# Designing a minibinder against ribosomal protein bL9

The binder covered a surface built from strands, loops and helices, where a tryptophan and several aliphatic side chains lay among polar and charged groups. That surface belongs to large ribosomal subunit protein bL9 from unclassified Candidatus Peregrinibacteria, and the sequence used may be a single domain.

Target sequence: MKVIFTQSVPGVARQGEVRNVKPGYFRNFLMPRELAIHATTRLISEWESKRKQMVIDKEQLREQFKEISKRLSEKPVLLEKKVTSKGTLYGGVKTSDVAKAVKEQLNIDLPEESIVISEPIKAVGTHKLLVHLEHKVEAKMQLKVVEKKA

Starting 77-residue minibinder: SSANYEYLSPAEAMRRIRAVYEAVRRAARRPSDREILREGDRLYGSVVRLHARGPLLPIVYQAYFDQLELLLEILEQ

The two are predicted to dock like this:
């Protein structure tokens, strides 16, 4: 007979787990201890179908973010900034500048908070950045900072 | 009768379970219904005690509801 565990039993089952058990084991051990309840075939089928669909939906979202991660890593993103007479950037690079450049060049909407600038960017050149995408997907991107011509 | 308990709060799930249990008690009028009523009382008492220890998974609430609903169907034949 099929039962649903109503409590977690260490080494045996977790709450909500469906098991096939002998009727005597259910009646004489599980039921008196409130460890399991009888499960209808209809209930089991409904929950199995919902669980399968949830896994498919999460996998599809994760694959979409992996594709975004790939696009971010394929080419440096260009950012034009003014420089001082000493060759340093006015004001440095903000996460908003990076997000705007990514939108303009790749048509990807990145939240500013997803962009990690670990060390202040104060010079022209190529800089590596981390981007924290959804569903535990991380991307590495290159930001190429160039002098803006007047 | 097949409510989607995945989207119900534990409190809403318990309200639905209580409603079907109360229907079982109202329907169990004959002396021959005593065993069915005893099983209904056991099921409801069990889920109340488990719920008092903290929220249960939705599939557990739905299992209690379904069992009580089966008892009600037997009583209403």
């Amino acid at each position: 007979m099929k039962v649903i565990f109503t409590q977690s039993v260490p080494g045996v089952a977790r709450q909500g787990e469906v098991r096939n058990v002998k009727p005597g084991y259910f009646r004489n051990f599980l039921m008196p201890r409130e460890l399991a309840i009888h499960a209808t075939t209809r209930l089991i089928s409904e929950w199995e179908s919902k669980r399968k669909q949830m896994v498919i939906d999460k996998e599809q979202l994760r694959e979409q973010f992996k594709e975004i991660s790939k696009r971010l890593s394929e080419k440096p993103v260009l950012l034009e900034k003014k420089v001082t007479s000493k060759g340093t950037l006015y004001g440095g690079v903000k996460t908003s500048d990076v997000a705007k450049a990514v939108k303009e060049q790749l048509n990807i909407d990145l939240p500013e908070e997803s962009i990690v600038i670990s060390e202040p960017i104060k010079a022209v050149g190529t800089h590596k950045l981390l981007v924290h995408l959804e569903h535990k997907v991380e991307a590495k991107m290159q930001l190429k900072v160039v002098e803006k011509k007047a | 009768s097949s409510a989607n308990y995945e989207y119900l709060s534990p409190a809403e799930a318990m309200r639905r379970i209580r409603a079907v249990y109360e229907a079982v008690r109202r329907a169990a009028r004959r002396p021959s219904d005593r065993e069915i009523l005893r099983e209904g009382d056991r099921l409801y008492g069990s889920v109340v005690r488990l719920h008092a220890r903290g929220p249960l998974l939705p599939i557990v609430y739905q299992a209690y509801f379904d069992q009580l609903e089966l008892l009600l169907e037997i009583l209403e034949q």

All structures and binding effects described here were computed, not measured. A script chose the replacements, which were always in the binder, and each design was built on and compared with the best so far, called the baseline.

## 1. L57M + Q62H

Binder L57, in a loop, touched target Q15 and made a backbone hydrogen bond to it. Binder Q62, in helix 3, lay against target L43 and hydrogen-bonded to E46 and W47.

The predicted effect on the binder's hold was a much tighter grip, and this design became the baseline. M57 preserved the Q15 contacts. H62 gave up the E46 bond but kept the others and also leaned on W47, while binder D66 gained target T40 and L43. A flat ring that can hydrogen-bond may suit this site, although neither replacement was tested alone.

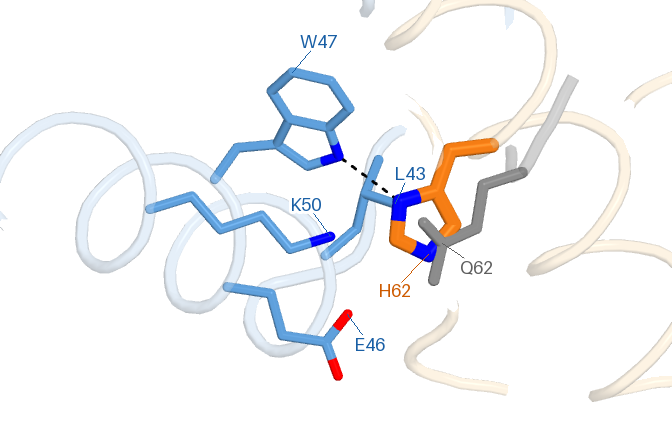
Q62H is shown with the old side chain in gray, the new one in orange, and target L43, E46, W47 and K50 in blue. Throughout, dashed lines are the polar contacts of just the one model drawn; the text counts only contacts that most of the models share.

## 2. Y5E + L50K

Binder loop residue Y5 only grazed target W47 and K50. Binder L50, in helix 2, rested on target T6 and Q7.

This variant was predicted to be strongly affinity-lowering and was dropped. E5 found no stable partner. K50 of the binder hydrogen-bonded to target Q7 and the E34 backbone, but binder S46 and H62 lost their hydrogen bonds. The new bonds perhaps failed to repay those losses and the cost of partly burying a charge.

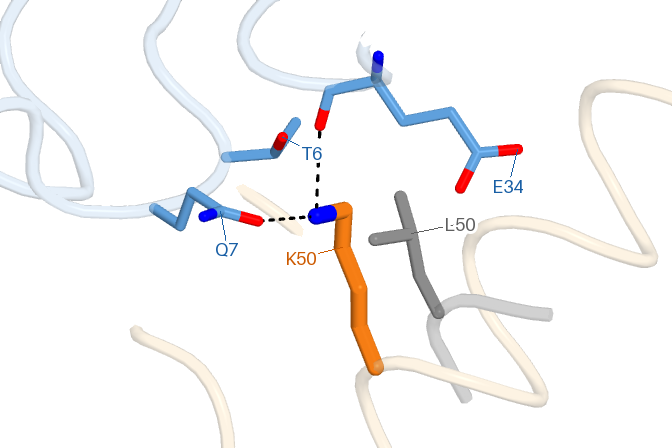
L50K is shown with target T6, Q7 and E34.

## 3. Y5W + Y64F

Binder Y5 was still at the fringe of target W47 and K50, and binder Y64, in helix 3, covered target T6 and I37.

The binder bearing this pair was predicted to stick better than the baseline, and took its place. W5 settled against target W47, and neighboring binder E6 gained contact with W47 and a salt bridge to K50. F64 kept the tyrosine's partners. The larger indole may have secured the loop, or shedding the hydroxyl may have suited I37.

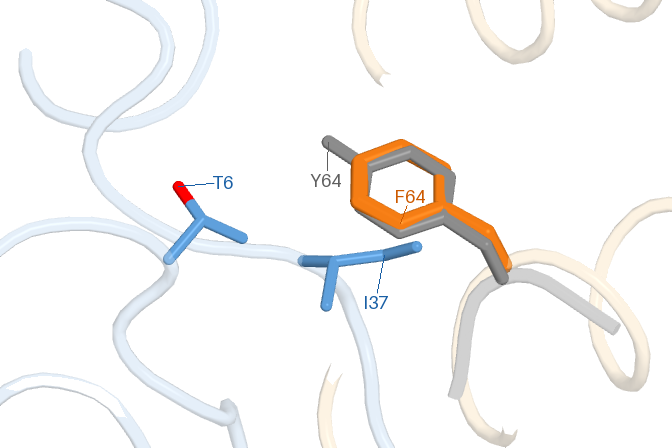
Y64F is shown with target T6 and I37.

## 4. E6I + R42M

Consider this pair, which replaced binder E6, lying against target W47 and salt-bridged to K50, and binder R42, which touched target M31 from helix 2.

It tended to worsen predicted binding and was not kept. I6 touched target W47 and M54 but could not pair with the lysine, and M42 hardly reached M31. Extra nonpolar character apparently did not make up for the lost contacts.

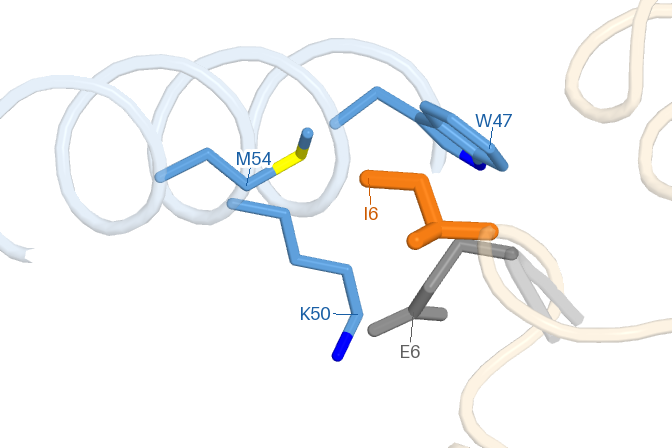
E6I is shown with target W47, K50 and M54.

## 5. I59V + A63M

In helix 3, binder I59 nestled among target I4, G16, L43 and W47, while binder A63 faced target I37.

The modelled hold became looser, so the baseline stood. The shorter V59 retained only I4 and W47. M63 reached target I4, A39, L43 and I44, but neither it nor binder Q67 touched I37. Moving bulk from one position to the other probably spoiled a close fit.

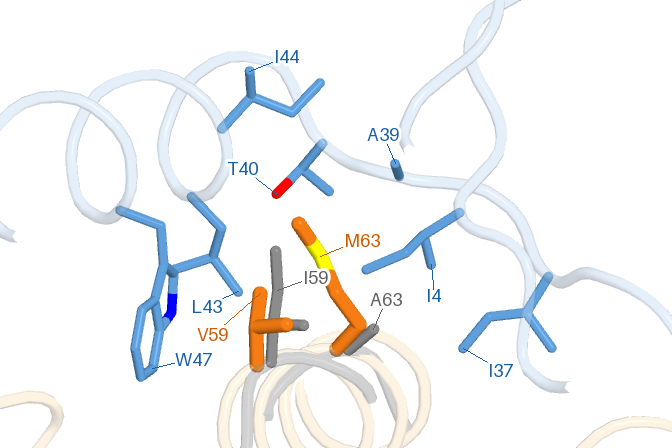
A63M and I59V are shown with target I4, I37, A39, T40, L43, I44 and W47.

## 6. E6V + H62Y

Binder E6 supplied the salt bridge to target K50, and binder H62 touched target L43 and hydrogen-bonded to W47.

The prediction marked this variant as affinity-lowering, and it was set aside. V6 made only nonpolar contacts, with target W47, K50 and M54. Y62 hydrogen-bonded to target E46 instead of W47, and binder D66 lost its bond to T40. These polar partnerships may have mattered more than the added packing.

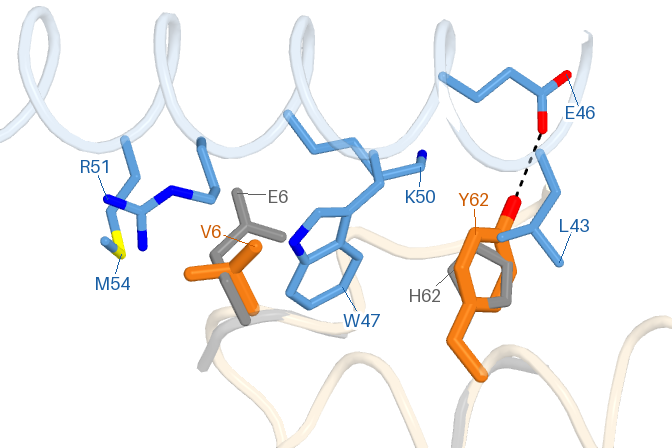
E6V and H62Y are shown with target L43, E46, W47, K50, R51 and M54, the old binder laid onto the new pose.

## 7. S2N + S46N

Binder S2, in a loop, brushed target E46. Binder S46, in helix 2, touched and hydrogen-bonded to target E34.

This binder was expected to stick about as well as the baseline, which was retained. N2 had no lasting contact, and N46 stayed against E34 without the hydrogen bond. That bond therefore seemed dispensable, perhaps because binder R49 also held E34.

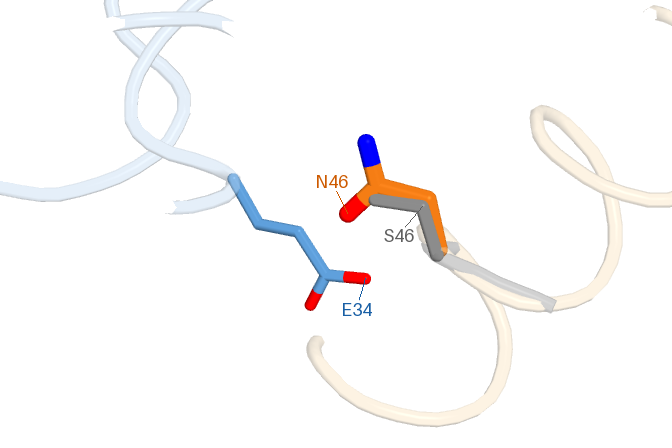
S46N is shown with target E34.

## 8. R49M + I59L

Take next binder R49, the helix 2 residue salt-bridged to target E34, and binder I59, seated among target I4, G16, L43 and W47.

Replacing them greatly worsened predicted binding, and the design was discarded. M49 made no consistent contact, L59 no longer reached G16, and binder S46 lost its packing with E34. Removing the charge pair was a likely cause, though leucine's different branching may have contributed.

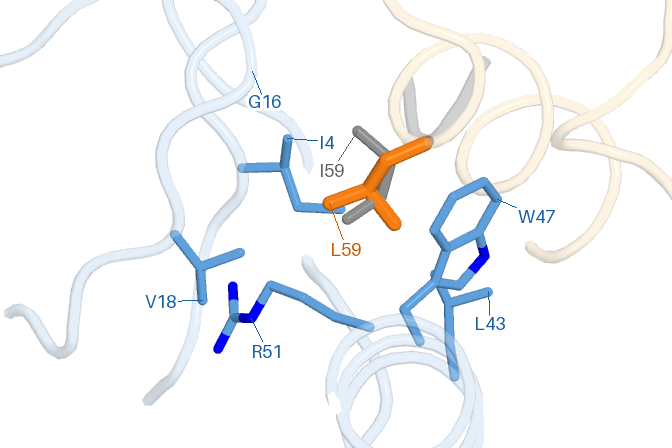
I59L is shown with target I4, G16, V18, L43, W47 and R51.

## 9. W5F + H62Q

Both original residues engaged target W47, binder W5 through packing and binder H62 through a hydrogen bond.

The computed grip was much looser, and the baseline stayed. F5 had no settled contact, and Q62 kept only target L43. The binder also lost its E6 salt bridge to K50 and its D66 bond to T40. Releasing W47 at both positions plausibly loosened the surrounding interface.

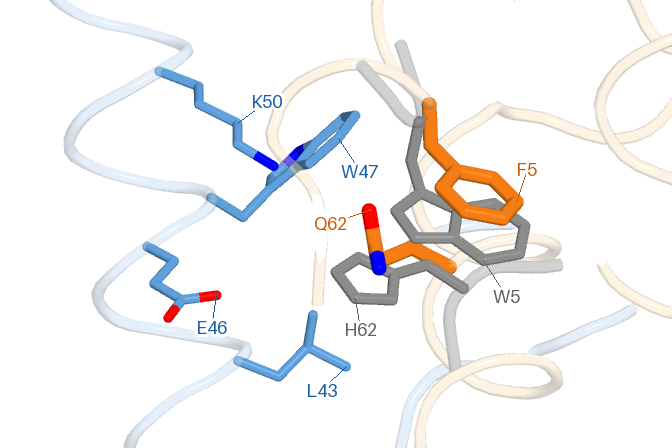
H62Q and W5F are shown with target L43, E46, W47 and K50.

## 10. A63E + F64H

Binder A63 and F64 both rested on target I37, and F64 also touched T6.

This variant was classed as sharply affinity-lowering in the prediction and went no further. E63 sat among target I4, I37 and L43, a nonpolar setting that probably penalized its carboxylate. The smaller, more polar H64 kept I37 but lost T6.

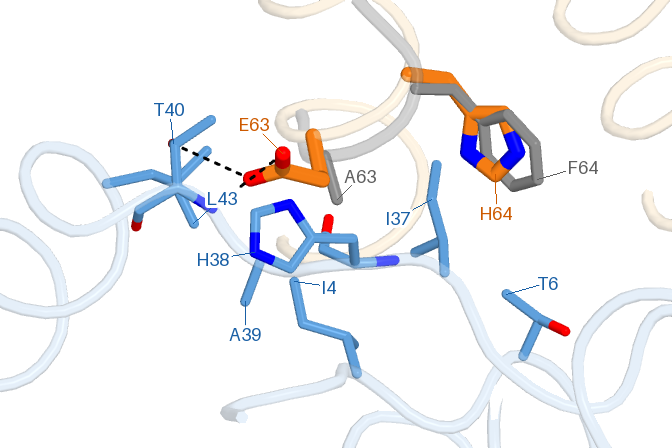
A63E and F64H are shown with target I4, T6, I37, H38, A39, T40 and L43.

## 11. P58I + Q67Y

Binder P58, at the start of helix 3, lay against target W47. Farther along, binder Q67 touched target I37.

With these replacements, the binder was predicted to stick far worse than the baseline, which was kept. I58 still met W47, and Y67 moved to target H38. The contacts explained little, especially as binder E73 gained a salt bridge to target R42. Proline may have helped to shape the start of the helix.

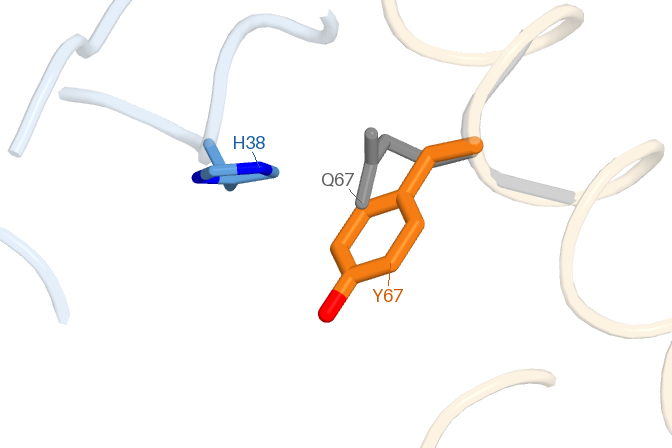
Q67Y is shown with target H38, the old binder laid onto the new pose.

## 12. H62Q + D66Q

Consider binder H62, hydrogen-bonded to target W47, and binder D66, which touched target L43, hydrogen-bonded to T40 and formed a salt bridge with target R42.

Glutamine at both sites tended to weaken modelled binding and was not adopted. Both glutamines bonded to target E46, and Q66 kept T40, but the W47 bond and the salt bridge vanished. The new neutral bonds were probably poor substitutes.

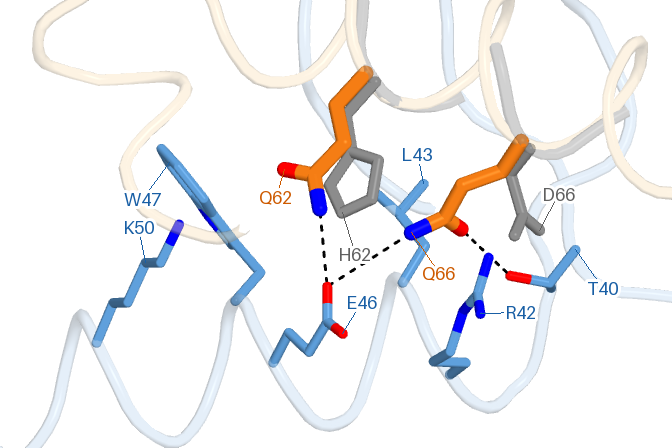
D66Q and H62Q are shown with target T40, R42, L43, E46, W47 and K50.

## 13. L50T + F64N

Binder L50 and F64 both covered target T6, with L50 extending to Q7 and F64 to I37.

The predicted hold slackened, leaving the baseline unchanged. T50 scarcely met T6 or Q7, N64 retained only I37, and binder A63 lost I37. The shorter polar side chains likely left this patch poorly covered.

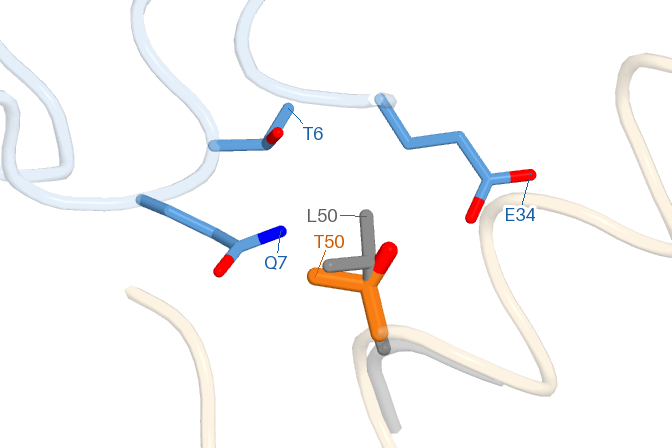
L50T is shown with target T6, Q7 and E34.

## 14. E6P + R49Q

Each original binder residue made a salt bridge, E6 with target K50 and R49 with target E34.

The variant was computed to be affinity-lowering and was not carried forward. P6 touched target W47, K50 and M54, while Q49 only skimmed E34. Losing both charge pairs was the simplest explanation.

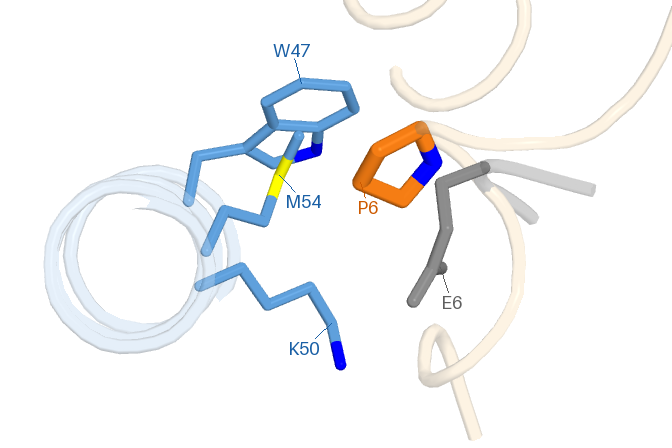
E6P is shown with target W47, K50 and M54.

## 15. R42K + R49F

In helix 2, binder R42 lay against target M31 and binder R49 paired with target E34.

The resulting binder was expected to stick much worse than the baseline and was dropped. It could not be placed reliably on the target, so its contacts were unknown. Phenylalanine cannot balance a glutamate's charge, which offered one possible reason.

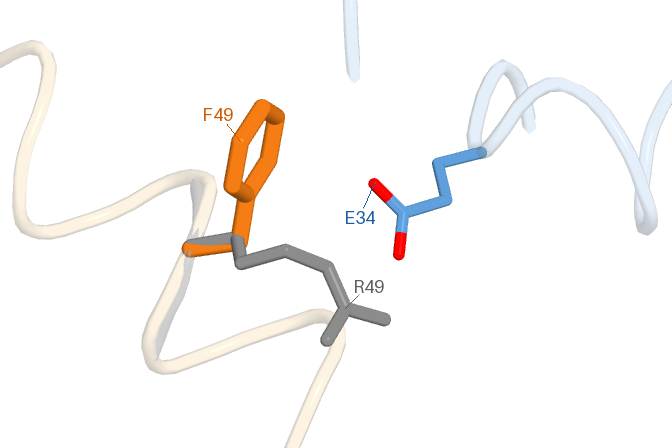
R49F is shown with target E34, the variant laid onto the earlier design's pose.

## 16. E6R + F64Y

Take binder E6, paired with target K50, and binder F64, resting on target T6 and I37.

Replacing them tended to worsen predicted binding, so the baseline held. R6 touched target W47, K50 and M54, but set a positive charge beside the lysine. Y64 kept the same partners, making the charge reversal the more visible suspect.

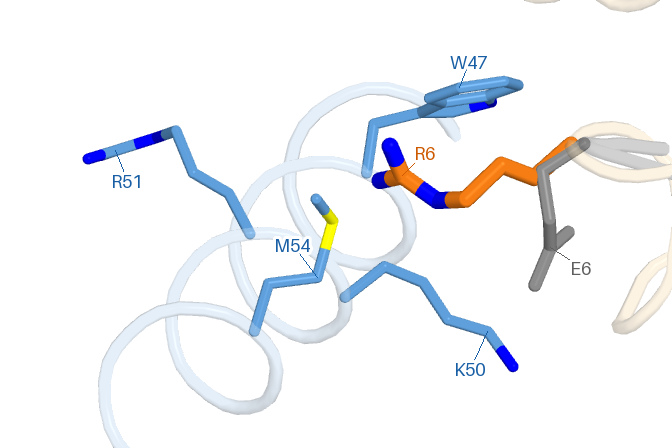
E6R is shown with target W47, K50, R51 and M54.

## The best design and what the target wants

Design 3 was best overall, carrying Y5W + L57M + Q62H + Y64F. Its interface was confidently modelled, and it was predicted to bind far better than the start.

Final sequence: SSANWEYLSPAEAMRRIRAVYEAVRRAARRPSDREILREGDRLYGSVVRLHARGPLMPIVYHAFFDQLELLLEILEQ

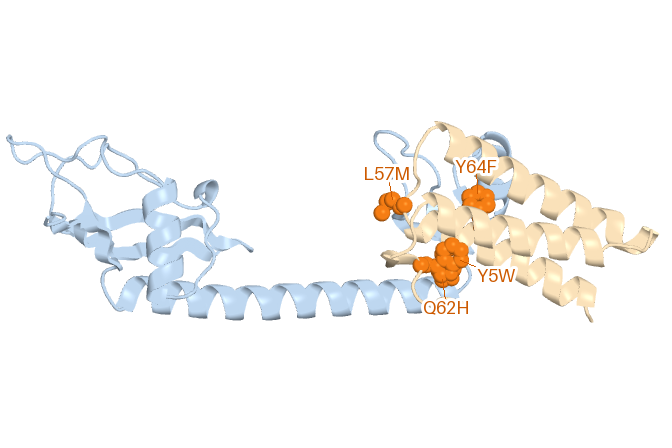
The whole final complex is shown with the target pale blue, the binder pale orange, and side chains that differ from the start as orange spheres.

Because replacements came in pairs, preferences at single positions remain inferences. The predictions favored a closely fitted nonpolar center: binder I59 among target I4, G16, L43 and W47, a small A63 against I37, and F64 and L50 over T6. They favored surrounding target W47 with binder W5, P58 and the hydrogen-bonding H62, while M57 held target Q15.

Around that center, they favored complementary charges: binder E6 for target K50, binder R49 for target E34, and binder D66 for target R42. Binder positions 2 and 46 tolerated asparagine. The predictions argued against trading those salt bridges for packing or neutral bonds, reshaping I59, putting bulk or charge at 63, and placing strongly polar side chains at 50 or 64.